# Designing a minibinder for an ArpU family transcriptional regulator

The target is an ArpU family transcriptional regulator. Its binding site combines helices with loops near both ends of the chain, and mixes hydrophobic side chains with many acidic ones.

Target sequence: MFFPEIDEKKTKANAKRKLREYPRWRRIAQDVDKQKITATYSFEPRQAHGAPSKPVERLAITRVDAESELEAIEQAVSNILEAERRKILYDKYLSNYKKSDKMIYAELCISESMYYDELEIALLAFAELYREGSLIVEKEASFYTVNE

The starting design, a helical minibinder of 93 residues: SEEYIEKFEKLRKEIKDLIAEVSEYLRKNPGKGRPKKLHKLYKSLDKKVVKSGVYMLWFKRALREGKLTKEEVDFLEKKREELMKEYIELRAQ

In silico complex, binder last:
């Protein structure tokens, strides 16, 4: 079996998209925790109309999904070998007070072009590490399709 | 199974050669900074390091498809772990 090449552009796009979801997952997990205290204590018995309480069931499923995604993202970032790359991804995507690219490379005292090279490698590493490489896009060798 | 091992050994050699080249550059040019030549060497090395992690994913797929044994995958994973130790030691300088 040939080893396919990685489509770096599509792989980075997938990584960016996933990382941009992190604040949303964090907000969902926080909102679920607040509603859990109020709602869960109130609904020990099922409601009278026969169907399961959909808000409570949906809340629990949504929390599990959000916590699972937070953990998957956080584990992938924490497993990046290089501390500066972990910091770049944290500052750009995960922090409650996200920083602009310019603020990040100014704080690292590196050139803009060096920063974007570091960011590129950090995104590729994240894609490899997140959920066992689920974000990696392989270039199909353009099958030489001279077949007629 | 020999094709997978040969491909990994080729990548492993490329990484080791780059580690050696970076290490020699650092020895000859002590000091803080990332001159353009050193940056290019690190960029090439670091991309190959990521690629080696992707190879481990492909080896696990090959295991599920019966093209590699568990013992072969464990051996390849151990070899990559040893290589990553060298890489981390280089980056800590």
């Amino acid at each position: 079996m040939f080893f396919p090449e990685i489509d770096e552009k599509k792989t980075k796009a997938n990584a960016k998209r996933k990382l941009r979801e992190y604040p949303r997952w964090r907000r969902i997990a926080q909102d679920v925790d607040k509603q859990k205290i109020t709602a869960t204590y109130s609904f020990e018995p099922r409601q009278a109309h026969g169907a399961p309480s959909k808000p409570v069931e949906r809340l629990a499923i949504t929390r599990v999904d959000a916590e699972s995604e937070l953990e998957a993202i956080e584990q992938a970032v924490s497993n990046i070998l290089e501390a500066e790359r972990r910091k770049i991804l944290y500052d750009k995507y995960l922090s409650n007070y996200k920083k602009s690219d310019k603020m990040i490379y100014a704080e690292l005292c590196i050139s803009e072009s060096m920063y974007y090279d570091e960011l590129e490698i950090a995104l590729l590493a994240f894609a490899e590490l997140y959920r066992e490489g689920s974000l990696i896009v392989e270039k199909e060798a353009s099958f030489y399709t001279v077949n007629e | 199974s020999e094709e997978y091992i040969e491909k990994f050994e080729k990548l492993r050699k490329e990484i080791k050669d780059l580690i050696a080249e970076v290490s020699e550059y650092l020895r000859k040019n002590p000091g803080k900074g990332r001159p353009k030549k050193l940056h290019k060497l690190y960029k090439s090395l670091d991309k190959k390091v990521v690629k080696s992690g992707v190879y481990m994913l492909w080896f696990k797929r090959a295991l599920r498809e019966g093209k590699l044994t568990k013992e072969e995958v464990d051996f390849l994973e151990k070899k990559r772990e040893e290589l990553m130790k060298e890489y981390i030691e280089l980056r800590a300088q």

All structures here are computer models, and every effect on binding is predicted from them rather than measured. Each mutant is made from the current lead and compared with it, and its swaps carry forward only if it takes over.

## Mutant 1

What comes of swapping H to R at position 39 and R to N at position 80?

Binder H39, in helix 2, touches target M114 and hydrogen-bonds to D117, while binder R80, in helix 3, grazes target E128. The pair is expected to make little difference. R39 forms a salt bridge with target D117 and meets S113, so one polar link may simply replace another. N80 has no lasting contact.

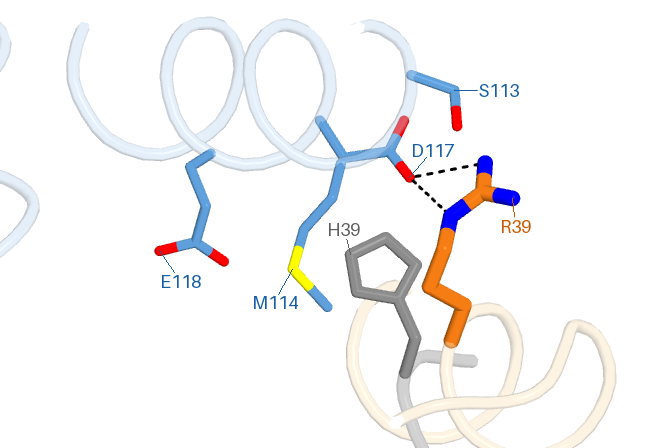
H to R at position 39, with the old side chain gray, the new one orange and target S113, M114, D117 and E118 blue. Only one of the repeated predictions is pictured each time, with dashes for its possible hydrogen bonds; the text goes by what most predictions agree on, which may be fewer bonds.

## Mutant 2

How about Y to R at position 55 with L to D at position 57?

In helix 2, Y55 rests against target F3 and L57 against target E132. These swaps are expected to hurt badly. The binder shifts its pose, R55 pairs with target E128, and D57 loses contact. Charge probably suits these packing positions poorly, though the two effects cannot be separated.

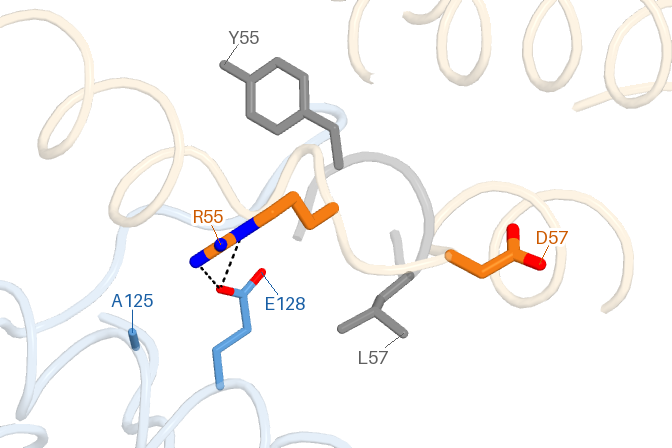
Y to R at position 55 and L to D at position 57 near target A125 and E128, with the old binder overlaid on the new pose.

## Mutant 3

What follows from K to Q at position 7 and V to P at position 50?

K7, in helix 1, touches target F3, and V50, in helix 2, sits against target L124 and A125. The mutant is expected to hurt binding. Those contacts survive, and Q7 adds a hydrogen bond to the target backbone at F3. Proline's tendency to disrupt helices is a plausible cause.

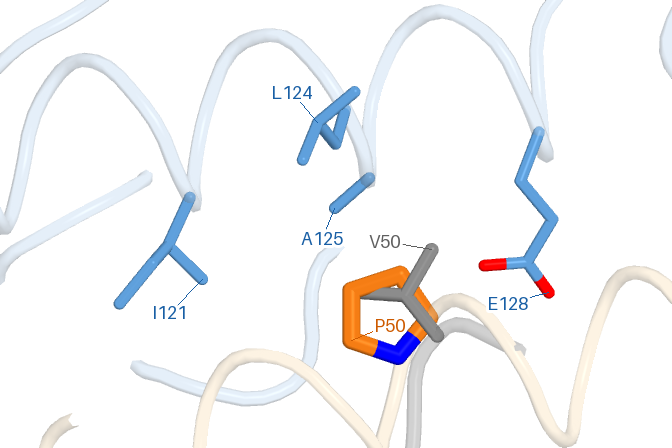
V to P at position 50 beside target I121, L124, A125 and E128.

## Mutant 4

What does Y to E at position 42 do?

Y42, in helix 2, makes no consistent contact with the target. The swap is expected to help, and this mutant becomes the current lead. E42 also stays clear, but binder K43 gains a salt bridge to target E120 and contact with I121. Binder E3 reaches target F3, while binder Y87 loses its packing against target E82. Any benefit seems indirect, perhaps through the placement of K43.

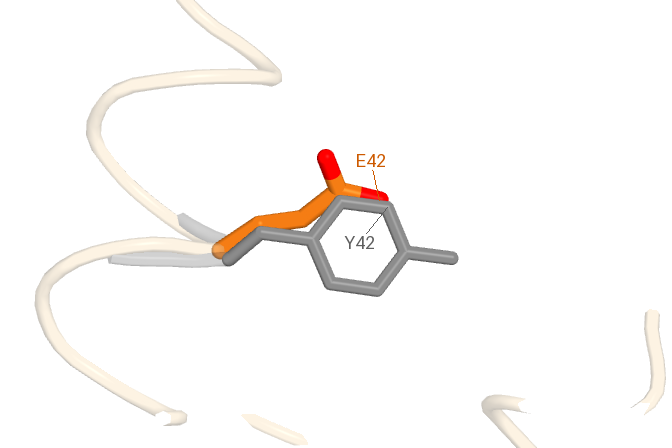
Y to E at position 42, with no target residue near enough to draw.

## Mutant 5

How do D to L at position 46 and K to V at position 51 fare?

Both lie in helix 2. D46 forms a salt bridge with target R85, touches I121 and sits near the like-charged E82. K51 pairs with target E5 and touches I6. Together the swaps are expected to hurt. L46 still meets target R85 and I121, but V51 only skims I6. Losing either salt bridge, or lysine's reach, may be responsible.

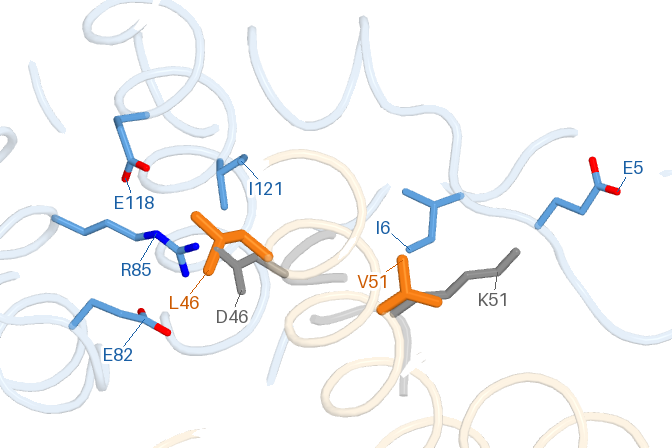
D to L at position 46 and K to V at position 51 among target E5, I6, R85 and I121.

## Mutant 6

What happens with K to M at position 43 and V to Q at position 50?

K43 forms salt bridges with target D117 and E120, and V50 covers target L124 and A125. This combination is expected to hurt. M43 touches target D117 and I121 without pairing charges, while Q50 keeps valine's contacts and hydrogen-bonds to the target backbone at I121. A polar amide on a hydrophobic patch may be costly, as may the lost bridges.

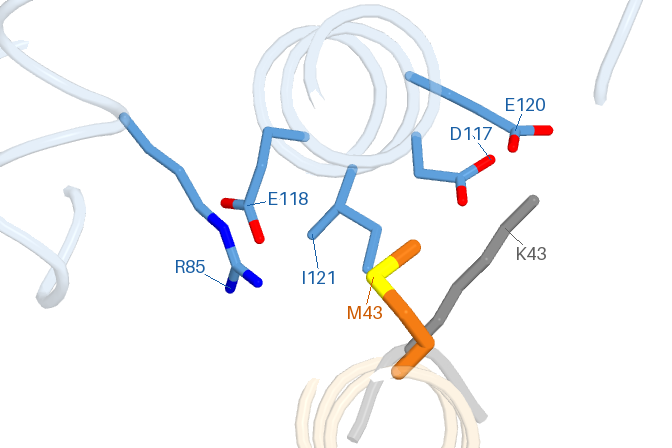
K to M at position 43 near target D117, E120 and I121.

## Mutant 7

What is the effect of E to A at position 3 plus Y to E at position 55?

Both original residues touch target F3, and binder E3, in helix 1, also hydrogen-bonds to its backbone. The change is expected to hurt severely. A3 hardly reaches target F3, and E55 has no stable partner. As in mutant 2, removing an aromatic neighbour of that ring is a likely contributor.

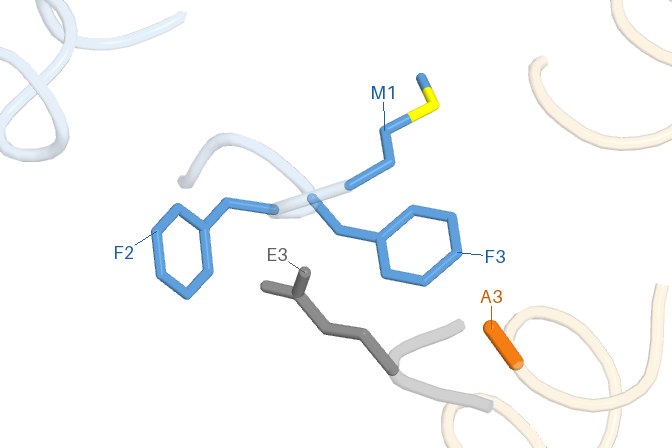
E to A at position 3 beside target M1, F2 and F3.

## Mutant 8

How does E to Q at position 2 turn out?

Binder E2, in helix 1, has no regular target contact. No real change in binding is expected. Q2 has none either, which probably explains why removing the charge matters little.

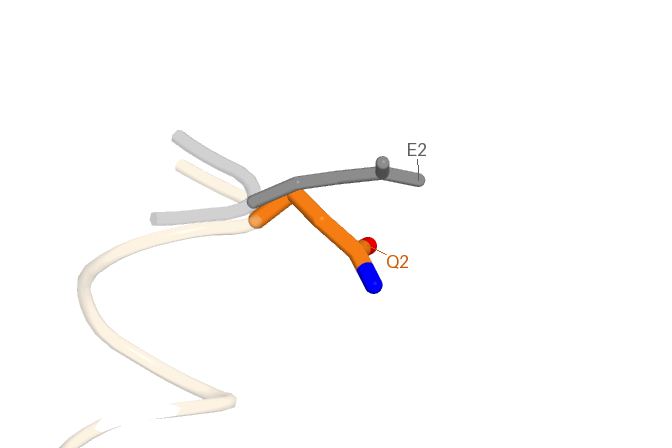
E to Q at position 2, with no target residue close enough to show.

## Mutant 9

What about D to W at position 46 and W to H at position 58?

D46 pairs with target R85. W58, in helix 2, spans target F3, P4, E5 and I6 and hydrogen-bonds to E138. Binding is expected to stay about level. H58 keeps only target F3 and the bond to E138, while W46 spreads across target R85, M114, E118 and I121. Added packing in one place may offset losses in the other.

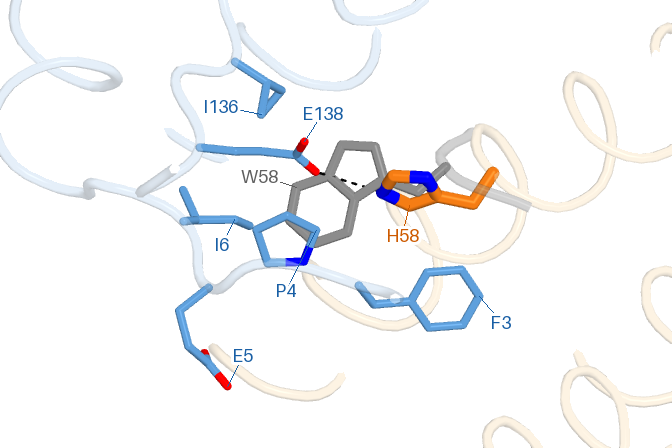
W to H at position 58 among target F3, P4, E5, I6 and E138.

## Mutant 10

Where do K to H at position 43 and K to A at position 47 leave the design?

These helix 2 lysines form salt bridges, K43 with target D117 and E120, and K47 with target E8 and E120. The swaps are expected to be roughly neutral. H43 touches target D117 and I121 and hydrogen-bonds to E120, while A47 just brushes target I121. The bridges appear dispensable here.

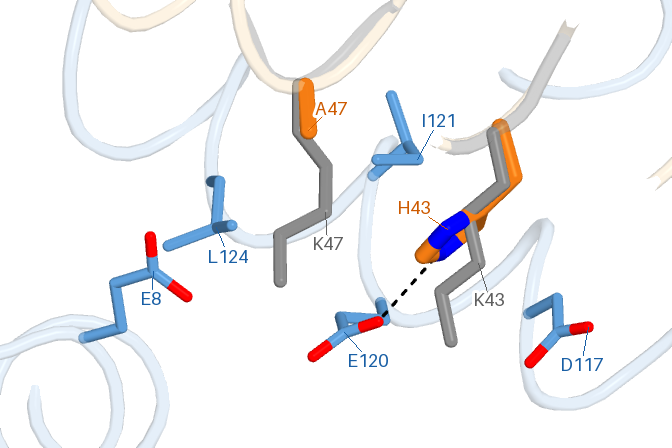
K to H at position 43 and K to A at position 47 near target E8, D117, E120 and I121.

## Mutant 11

What results from E to Q at position 2 with K to I at position 67?

Neither E2 nor the loop residue K67 holds a contact with the target. The pair is expected to help, and both swaps join E42 in the current lead. Q2 remains free, but I67 settles against target M1. Since Q2 alone changes little, this new hydrophobic contact probably supplies the gain.

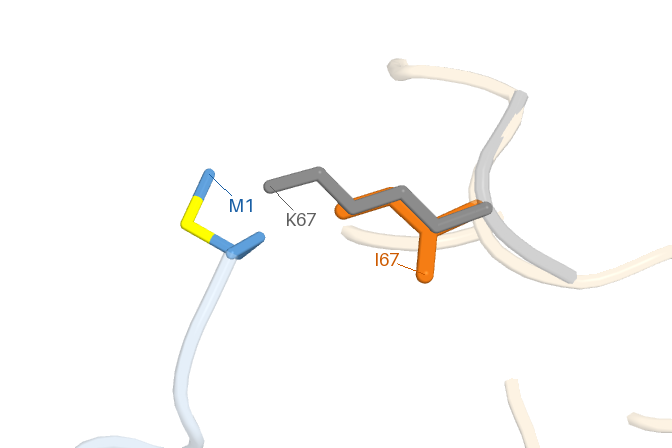
K to I at position 67 beside target M1.

## Mutant 12

What does R to Q at position 80 bring?

Binder R80 only grazes target E128. The swap is expected neither to help nor to hurt. Q80 makes no lasting contact, suggesting, as in mutant 1, that the arginine contributes little.

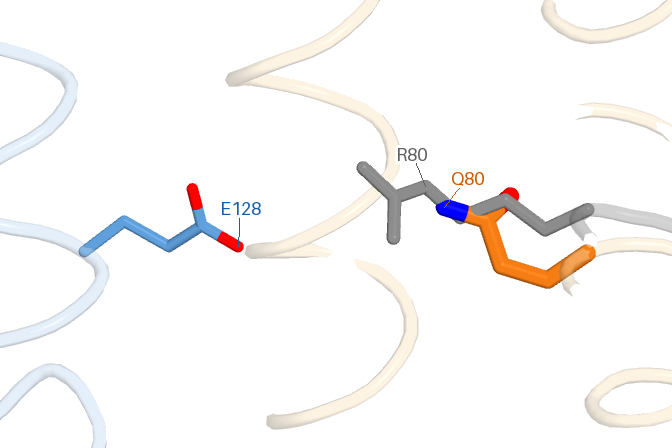
R to Q at position 80 near target E128.

## Mutant 13

How do D to E at position 46 and K to R at position 51 play out?

D46 pairs with target R85, and K51 lies against target I6. Although both charges are preserved, the mutant is expected to hurt binding greatly. E46 keeps the salt bridge, but R51 loses contact, and binder E3 and K43 let go of target F3 and I121, respectively. The larger side chains may fit poorly, though the contacts do not fully explain so large a drop.

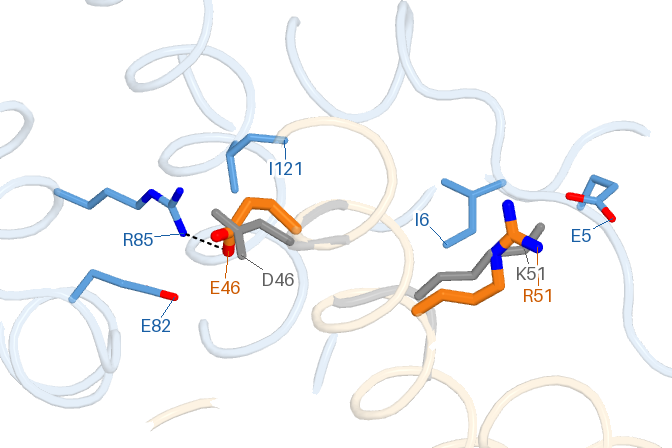
D to E at position 46 and K to R at position 51 among target E5, I6, E82, R85 and I121.

## Mutant 14

What if the swap is E to T at position 3?

Binder E3 touches target F2 and F3 and hydrogen-bonds to the latter's backbone. Little change is expected. T3 makes only glancing contact with target F3, so the glutamate's interactions seem optional. That points toward position 55 as the main problem in mutant 7.

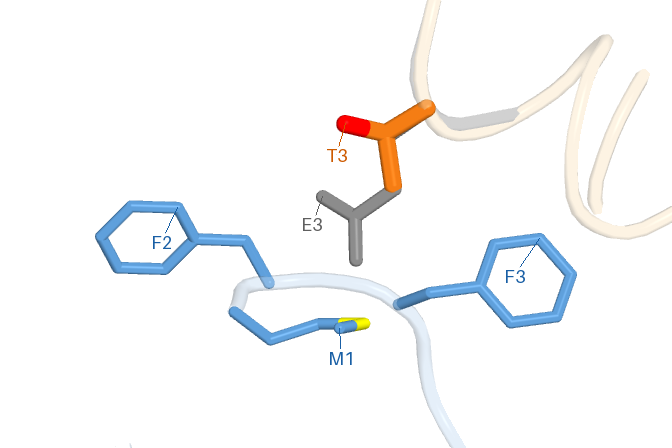
E to T at position 3 beside target M1, F2 and F3.

## Mutant 15

What comes of E to F at position 3 and W to N at position 58?

Binder E3 meets target F2 and F3, while W58 covers target F3 through I6 and bonds to E138. These swaps are expected to hurt sharply. The new phenylalanine scarcely reaches target M1, and N58 retains only target F3. Unlike the histidine of mutant 9, asparagine offers neither a ring nor the E138 bond, which may account for part of the loss.

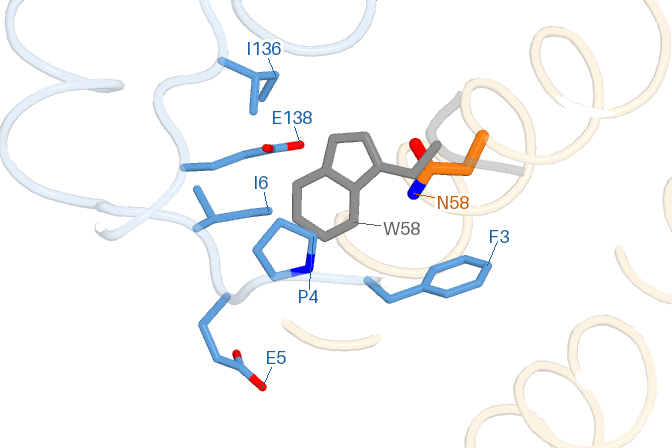
W to N at position 58 among target F3, P4, E5, I6 and E138.

## Mutant 16

How does the design respond to K to F at position 43 and V to I at position 50?

K43 pairs with target D117 and E120, and V50 contacts target L124 and A125. Binding is expected to hold steady. F43 lies along target D117, E120 and I121, while I50 adds target I121 to valine's contacts. Because this mutant also lacks the K43 bridges, glutamine at position 50 looks the likelier liability in mutant 6.

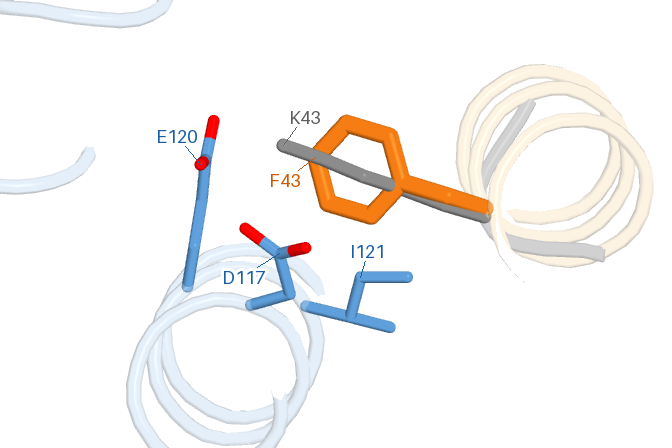
K to F at position 43 near target D117, E120 and I121.

## Mutant 17

What happens with L to S at position 57?

Binder L57 leans on target E132. This single swap is expected to hurt a great deal. S57 hydrogen-bonds to the target backbone at E132, but that apparently cannot replace leucine's nonpolar bulk or its support for the helix. The same reasoning fits the aspartate in mutant 2.

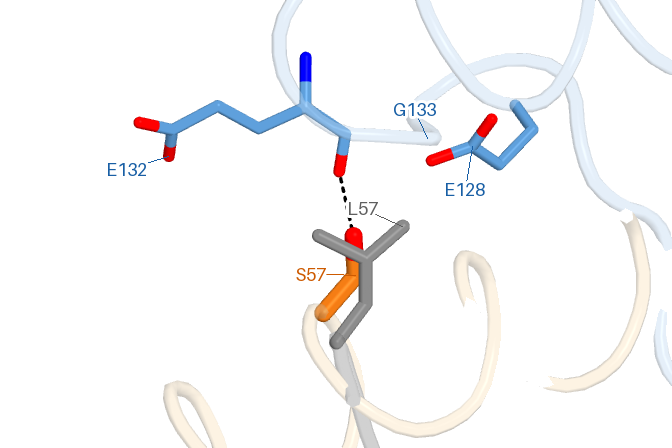
L to S at position 57 beside target E128, E132 and G133.

## What does this target want from a binder?

The best design by prediction is mutant 11, which carries E to Q at position 2, Y to E at position 42 and K to I at position 67.

Its sequence: SQEYIEKFEKLRKEIKDLIAEVSEYLRKNPGKGRPKKLHKLEKSLDKKVVKSGVYMLWFKRALREGILTKEEVDFLEKKREELMKEYIELRAQ

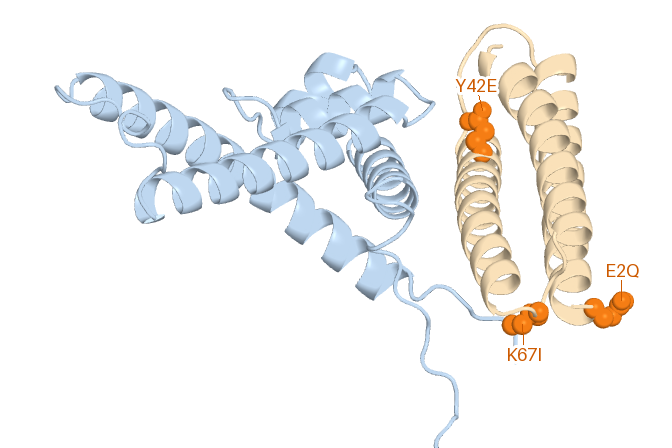
The final complex, with the target pale blue, the binder pale orange and side chains that differ from the start as orange spheres.

The predictions favor an interface built on binder helix 2. They prefer leucine at position 57 against target E132, and valine or isoleucine at position 50 against target L124 and A125. They also favor aromatic residues at positions 55 and 58 around target F3, with position 58 donating a hydrogen bond to target E138, and lysine at position 51 beside target I6. Of these positions, only 57 is tested alone. The modelled gains come with glutamate at position 42 and a hydrophobic isoleucine at position 67 that reaches target M1.

Binder positions 2, 3, 39, 43, 47 and 80 each tolerate at least one substitution, while the evidence at position 46 is mixed. The predictions argue against small polar residues at 57 or 58, charge at 55, proline or glutamine at 50, and replacing D46 and K51 together. In these models, a new hydrogen bond is no sure substitute for well-fitted hydrophobic packing.